Mutations in a minibinder against a bacterial putative kinase inhibitor protein

The target is a putative kinase inhibitor protein from bacteria, with the sequence: MTAPFTLTSPAFNNNDTLPLAQVHNGAGGANRSPELHWANPPAGTKSFALTCYDPDAPTGSGFWHWYIINLPADVHSLAENVAVDGLPAGARHGRNDYGDYNYGGACPPPGHGAHRYIFTIHALDCDHLDLPQDVTTARIGFTVWQHSLGSASLTATFGR

The starting minibinder is: QTYEEREEEHFERLWELLEPDMRRPAARRARILGEADDDEDEDSPAARARNRAKARPKFREHHKQFRADPELRDMSPRELAEYLL

Backbone model:
């Protein structure tokens, strides 16, 4: 009956090769976060979290390229190359698996084959997550899961 | 004791400490989304089994993340449960 919860980007379609703009400088890219749009979140959504996760990284637990938490419920897009202080009031980057508070672009090991880069918008049942600034990605992921009403994903691939 | 046996023991102890809290968010989500039967006793054996079955596979994925994380992997199950709650 309702339109599906979706995540889209003007930069690529689901399962496309990730544009070089979104690839890490160390792999020949520009390290810019993609422009993203989401629509039709579940009823009861009070905030969003946004993640980018590579499950194919040879780490035993994947690689978390990007976290944003505490996006207000009335926000439904992010511009390309989101600046830290350009996020809506209350929202912030978490520490990614590079150890930085930003978007870290795709950088799969040469010869490993293409990795998946899964962008996910998570609709949450609370208006904010009260987590330490230096919280690990594992705790952010667990906390988001506990509060999730649903999510929508957009996947790109990149290999070198 | 093998690596796999130590990991499974850590998982089971952590699950025992957190499992009741994992069932409550699933029940709350269902009520918010209008998916729960208003008559359902959430403490019934059937409801507990259903919510446990939904939470456990997801929790196992998160447990792998905890055990790979350099800041968390040396925590005992009790230490980790207190950290997460």
């Amino acid at each position: 009956m309702t339109a599906p919860f979706t995540l889209t980007s003007p930069a690529f379609n689901n399962n496309d090769t990730l544009p070089l703009a979104q690839v890490h400088n160390g792999a020949g890219g520009a390290n810019r976060s993609p422009e993203l749009h989401w629509a039709n979140p579940p009823a009861g959504t009070k905030s969003f979290a946004l993640t980018c996760y590579d499950p194919d990284a040879p780490t035993g637990s994947g690689f978390w390229h990007w976290y944003i938490i505490n996006l207000p419920a009335d926000v439904h897009s992010l511009a390309e190359n989101v600046a830290v202080d350009g996020l809506p009031a209350g929202a912030r980057h978490g520490r990614n698996d590079y150890g930085d508070y930003n978007y870290g672009g795709a950088c799969p090991p040469p010869g490993h084959g293409a990795h998946r880069y899964i962008f996910t918008i998570h609709a949450l049942d609370c208006d904010h997550l009260d987590l330490p600034q230096d919280v690990t990605t594992a705790r952010i992921g667990f906390t988001v899961w506990q509060h999730s009403l649903g999510s929508a994903s957009l996947t790109a691939t990149f290999g070198r | 004791q093998t690596y796999e046996e130590r990991e499974e023991e850590h998982f089971e102890r952590l699950w025992e400490l957190l499992e009741p809290d994992m069932r409550r968010p699933a029940a709350r989500r269902a009520r918010i989304l209008g998916e729960a039967d208003d008559d359902e006793d959430e403490d019934s054996p059937a409801a507990r089994a259903r919510n446990r079955a939904k939470a456990r596979p997801k929790f196992r994925e998160h447990h792998k993340q905890f055990r790979a994380d350099p800041e968390l992997r040396d925590m005992s199950p009790r230490e980790l449960a207190e950290y997460l709650l």

All structures and binding effects described here are predictions, not measurements.

Where R28A + D69E + L84Y is made in the starting binder, the first reference, predicted affinity falls sharply. In the reference, binder Arg28 forms a salt bridge with target Asp125, binder Asp69 hydrogen-bonds to target Thr136, and binder Leu84 rests on target Phe142. The mutant cannot be placed reliably on the target, and the loss cannot be assigned to any one mutation.

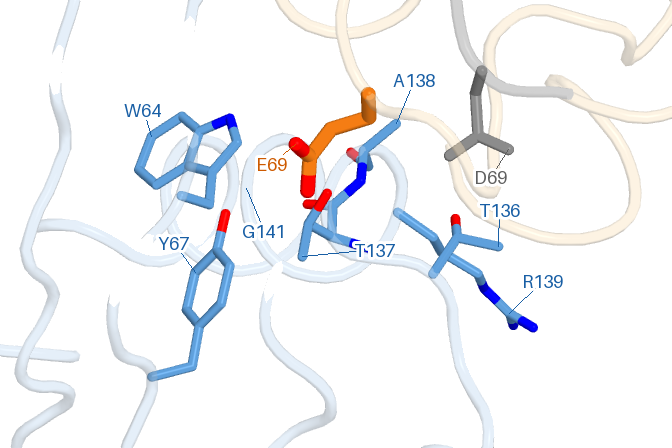
D69E overlaid on the reference pose near target Thr136 and Ala138, with the old side chain gray, the new one orange and target residues blue. Throughout, dashed lines are the polar contacts of just the one model drawn; only those that persist from model to model count as bonds in the text.

Q65E is predicted to be unfavorable for binding. Gln65, in binder helix 2, hydrogen-bonds to target Tyr53, Trp64 and the backbone of Ser61, whereas glutamate only grazes them. Binder Asp69 also loses its hydrogen bond to target Thr136. Glutamate has much the same shape but is charged and lacks the amide's donor, which probably makes it a poor partner here.

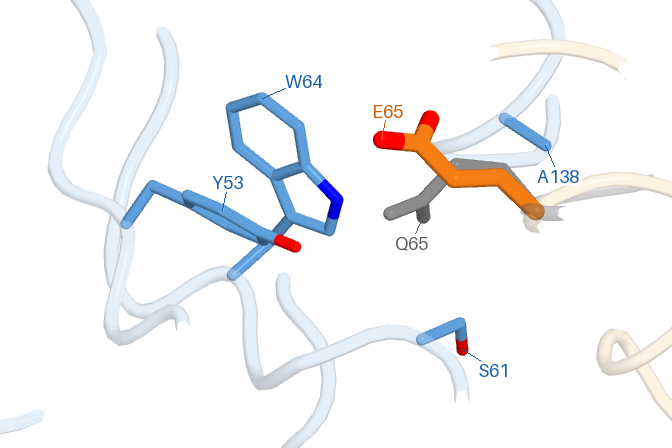
Q65E beside target Tyr53, Ser61, Trp64 and Ala138.

With Q65N + D69M + Y83E, the design is expected to rank below the reference as a binder. Binder Asn65 keeps an amide but loses the hydrogen bonds, plausibly because it is too short. Binder Met69 still lies against target Thr136 and Ala138, without aspartate's hydrogen bond. Binder Glu83 gains a salt bridge and a backbone hydrogen bond with target Arg139, which apparently do not cover the losses.

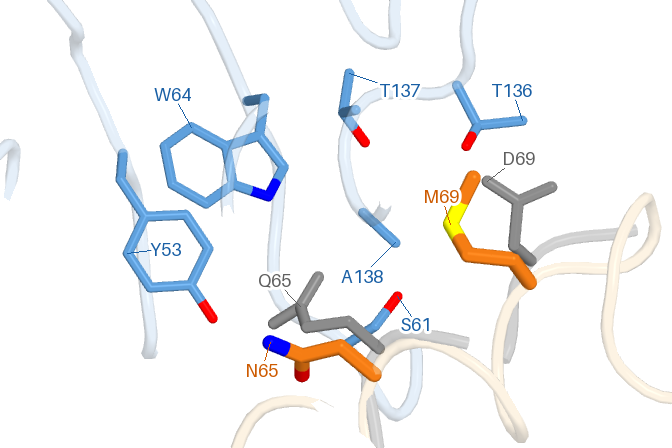
Q65N and D69M among target Tyr53, Ser61, Trp64, Thr136 and Ala138.

Where K64P is made, modelled affinity drops steeply, and no dependable bound arrangement emerges. Binder Lys64 hardly reaches the target, so lost contact is an unlikely cause. Proline probably disrupts binder helix 2 right beside Gln65.

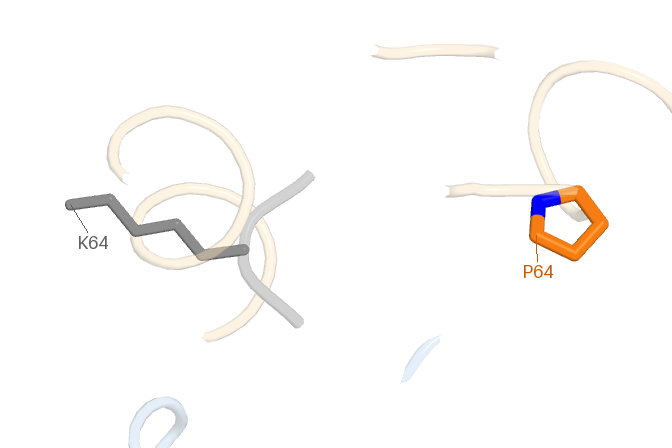
K64P overlaid on the reference pose, with no target residue near enough to draw.

R28Y + D69L + Y83D is strongly unfavorable for predicted binding. It removes the binder side chains that pair with target Asp125, hydrogen-bond to target Thr136 and lie against target Arg139. The modelled complex is too uncertain to show what the replacements do or which matters most.

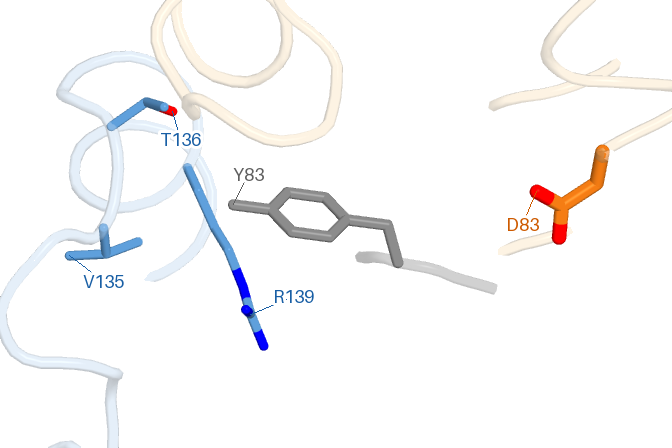
Y83D overlaid on the reference pose near target Val135, Thr136 and Arg139.

With K58H + Q65E + Y83L, the binder is predicted to rank far below the reference, and its placement is unreliable. Q65E is already costly alone. The larger drop here may reflect the added changes to binder Lys58 and Tyr83, which in the reference rest on target Trp145 and Arg139, respectively.

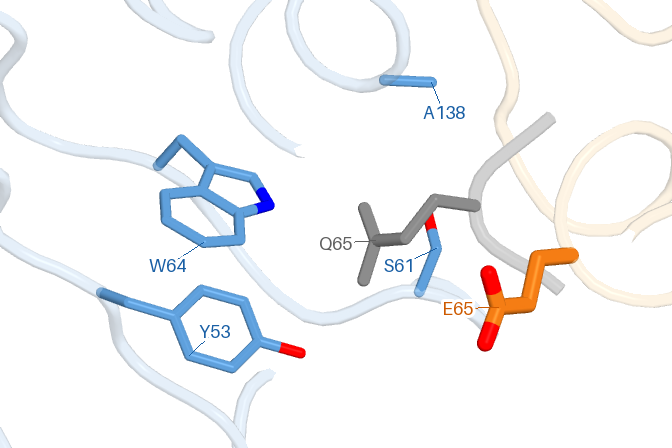
Q65E with target Tyr53, Ser61, Trp64 and Ala138.

Where I32A is made, computed affinity is preserved. Ile32, in binder helix 1, only brushes target Ala43 and Leu149, so there is probably little to lose when alanine falls out of contact. Binder Met22 also leaves target Phe142 at no evident cost. The mutation is not kept.

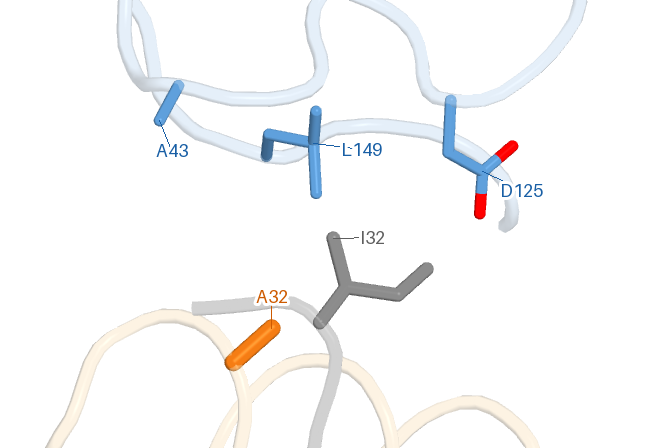
I32A near target Ala43, Asp125 and Leu149.

P25A + K58A + H63F is strongly favorable for predicted binding, and this design becomes the reference. Binder Ala25 settles against target Gln146, which proline scarcely reached. Binder Ala58 retains contact with target Trp145, and position 63 makes no lasting contact with either side chain. Binder Leu18 now meets target Phe142, and binder Arg28 and Arg29 gain hydrogen bonds to the target backbone at Gln146 and Trp145, respectively. Meanwhile, binder Phe59 loses its packing on target Phe142 and Trp145, and binder Gln65 its bond to target Tyr53. Removing proline may let helix 1 seat better, but this design does not separate the mutations.

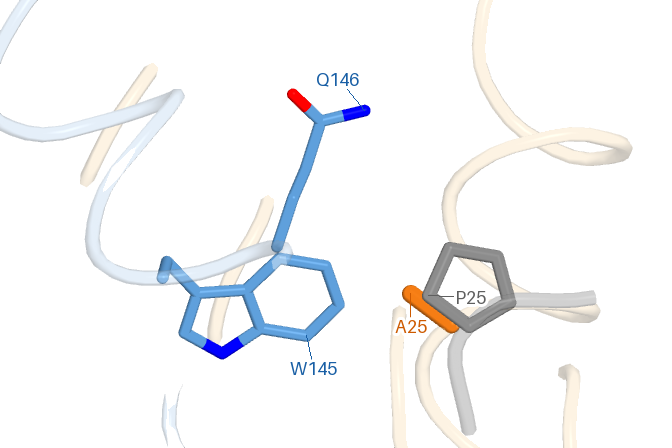
P25A beside target Trp145 and Gln146.

With R29G, the binder is expected to rank alongside the new reference, which stays in place. Binder Arg29 hydrogen-bonds to the backbone of target Trp145 and Ser148, while glycine only skims target Leu149. The contacts do not explain why losing these bonds costs so little.

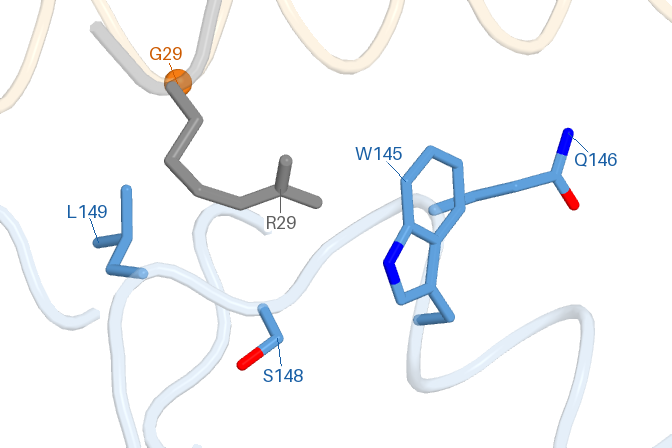
R29G near target Trp145, Gln146, Ser148 and Leu149.

Where L84D is made, predicted affinity falls a long way. Leu84, in binder helix 3, lies against target Arg139 and Phe142, and the mutant has no trustworthy bound position. A short, charged side chain is probably a poor cover for the phenyl ring, even with an arginine nearby.

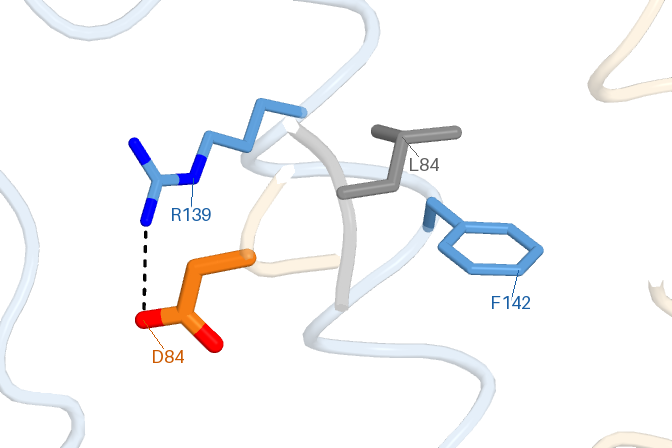
L84D beside target Arg139 and Phe142.

A25S is favorable for modelled binding and is carried into the reference. Binder Ser25 itself touches target Gln146 less than alanine did, but binder Met22 and Arg29 now close against that residue. Binder Arg29 also shifts a hydrogen bond from the target backbone at Trp145 to Gln146, where binder Arg28 loses one. The benefit may come from this local rearrangement rather than from a direct serine contact.

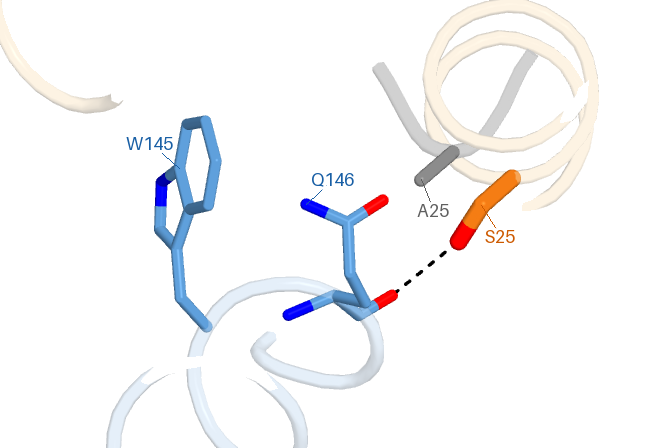
A25S beside target Trp145 and Gln146.

With D21K + I32A + H62F, predicted binding ranks far below that of the reference. Binder position 21 loses a faint contact with target Gln146, and position 32, which now rests on target Leu149, almost lets go. Binder Arg29 moves from target Ser148 to a salt bridge with target Asp125. Binder Phe62 meets target Gly141, Phe142 and Trp145 as histidine did. The larger, nonpolar ring may fit less well, but the contacts do not single out a cause.

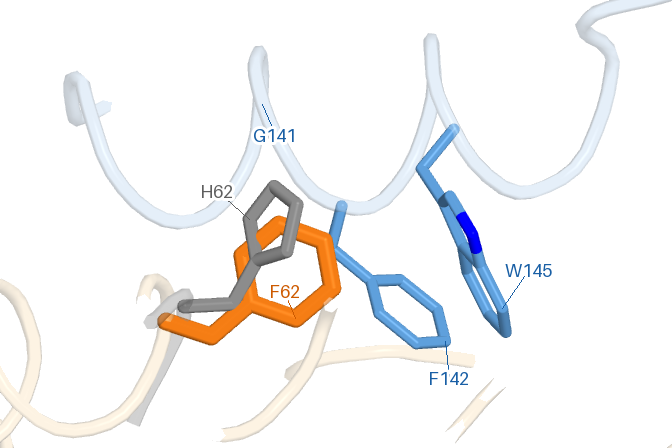
H62F against target Gly141, Phe142 and Trp145.

Where H62F + D69P + L84P is made, computed affinity drops heavily, with no reliable model of the complex. Besides the change at binder His62, prolines replace binder Asp69, in a loop against target Thr136, and binder Leu84, against target Arg139 and Phe142. Backbone strain and lost packing are both plausible.

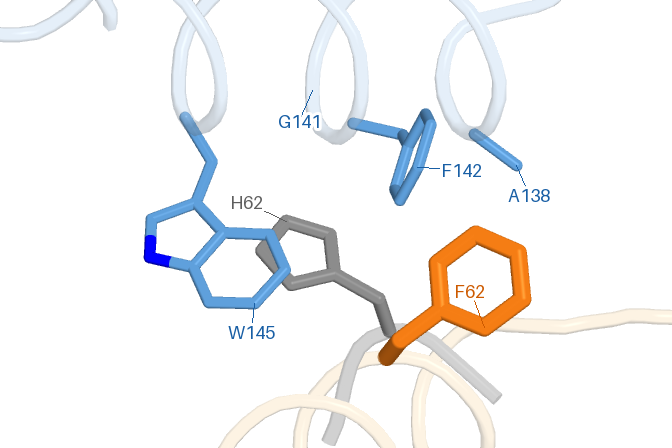
H62F overlaid on the reference pose near target Ala138, Gly141, Phe142 and Trp145.

L84K is predicted to be highly unfavorable for binding. Binder Lys84 loses target Phe142 and hardly reaches target Arg139. Binder Leu85 moves onto both without rescuing the design. Since aspartate also fares badly here, the likely need is a nonpolar side chain, with neither charge a substitute.

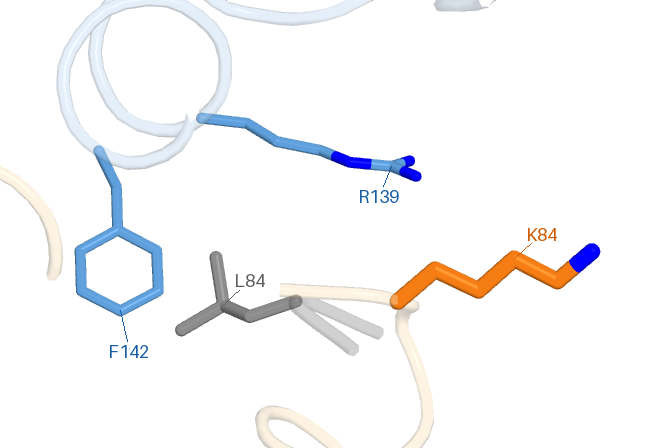
L84K beside target Arg139 and Phe142.

With L33F + F59I + L72F, the binder is expected to rank far below the reference, and it cannot be placed with confidence. In the reference, binder Leu33 lies on target Leu149, binder Phe59 on target Phe142 and Trp145, and binder Leu72 just reaches target Thr136 and Ala138. Either losing the aromatic ring at 59 or adding bulk at the other positions could be responsible.

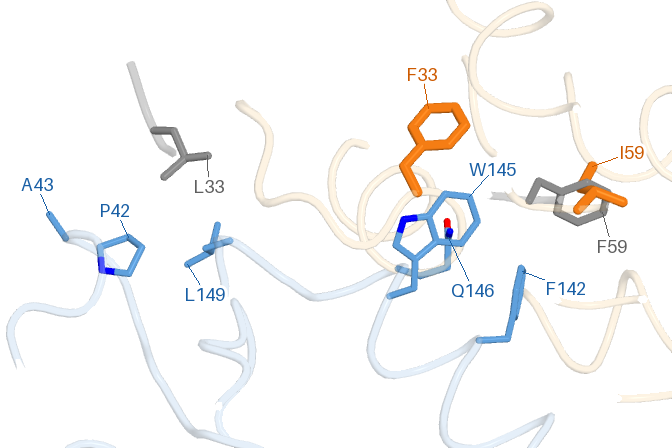
F59I and L33F overlaid on the reference pose near target Pro42, Phe142, Trp145 and Leu149.

Where A58K + F63H + A68S is made, predicted affinity holds steady, and the reference is retained. Binder Lys58 contacts target Trp145 as alanine did, position 63 still has no stable contact, and binder Ser68 only grazes target Gly60 and Ser61. Restoring the original residues at 58 and 63 without evident cost suggests that position 25 drove the earlier gain, although the accompanying A68S keeps this from being a clean test.

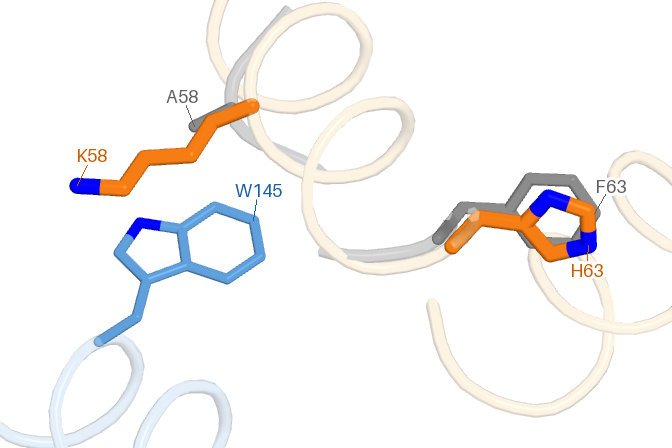
A58K and F63H with target Trp145.

The best design overall carries P25S + K58A + H63F relative to the start and is predicted to bind far better, with a confidently modelled interface. Its sequence is: QTYEEREEEHFERLWELLEPDMRRSAARRARILGEADDDEDEDSPAARARNRAKARPAFREHFKQFRADPELRDMSPRELAEYLL

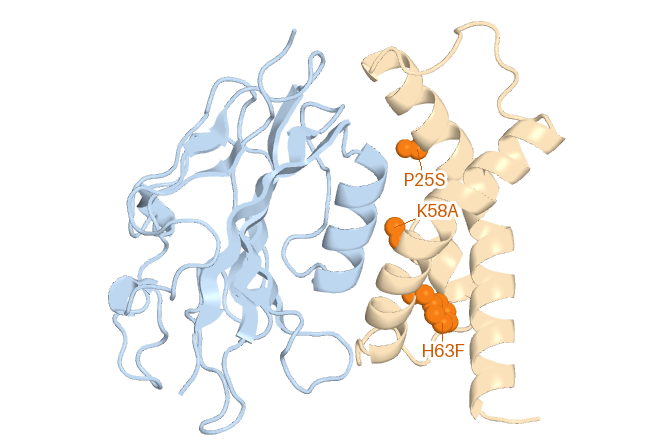
The whole final complex, with the target pale blue, the binder pale orange and side chains that differ from the start as orange spheres.

The predictions favor a binder that covers target Phe142 and Trp145 with largely nonpolar and aromatic side chains, here Leu18, Met22, Ala55, Ala58, Phe59, His62, Phe66 and Leu84. The evidence is clearest for leucine at 84. Binder Phe59 and His62 are worth keeping, though they are changed only in combinations. At binder position 65, the predictions favor glutamine, whose neutral amide reaches target Tyr53, Ser61 and Trp64. At position 25, beside target Gln146, they favor serine over alanine, and probably either over proline.

Around this core, binder Arg28 and Glu71 form salt bridges with target Asp125 and Arg95, and binder Asp69 and Tyr83 meet target Thr136 and Arg139, though none is tested alone. Binder positions 29, 58 and 63 appear tolerant, as does 32 in the starting design. The predictions argue against charge at 84, glutamate at 65, proline within helix 2, and replacing several of these surrounding contacts at once.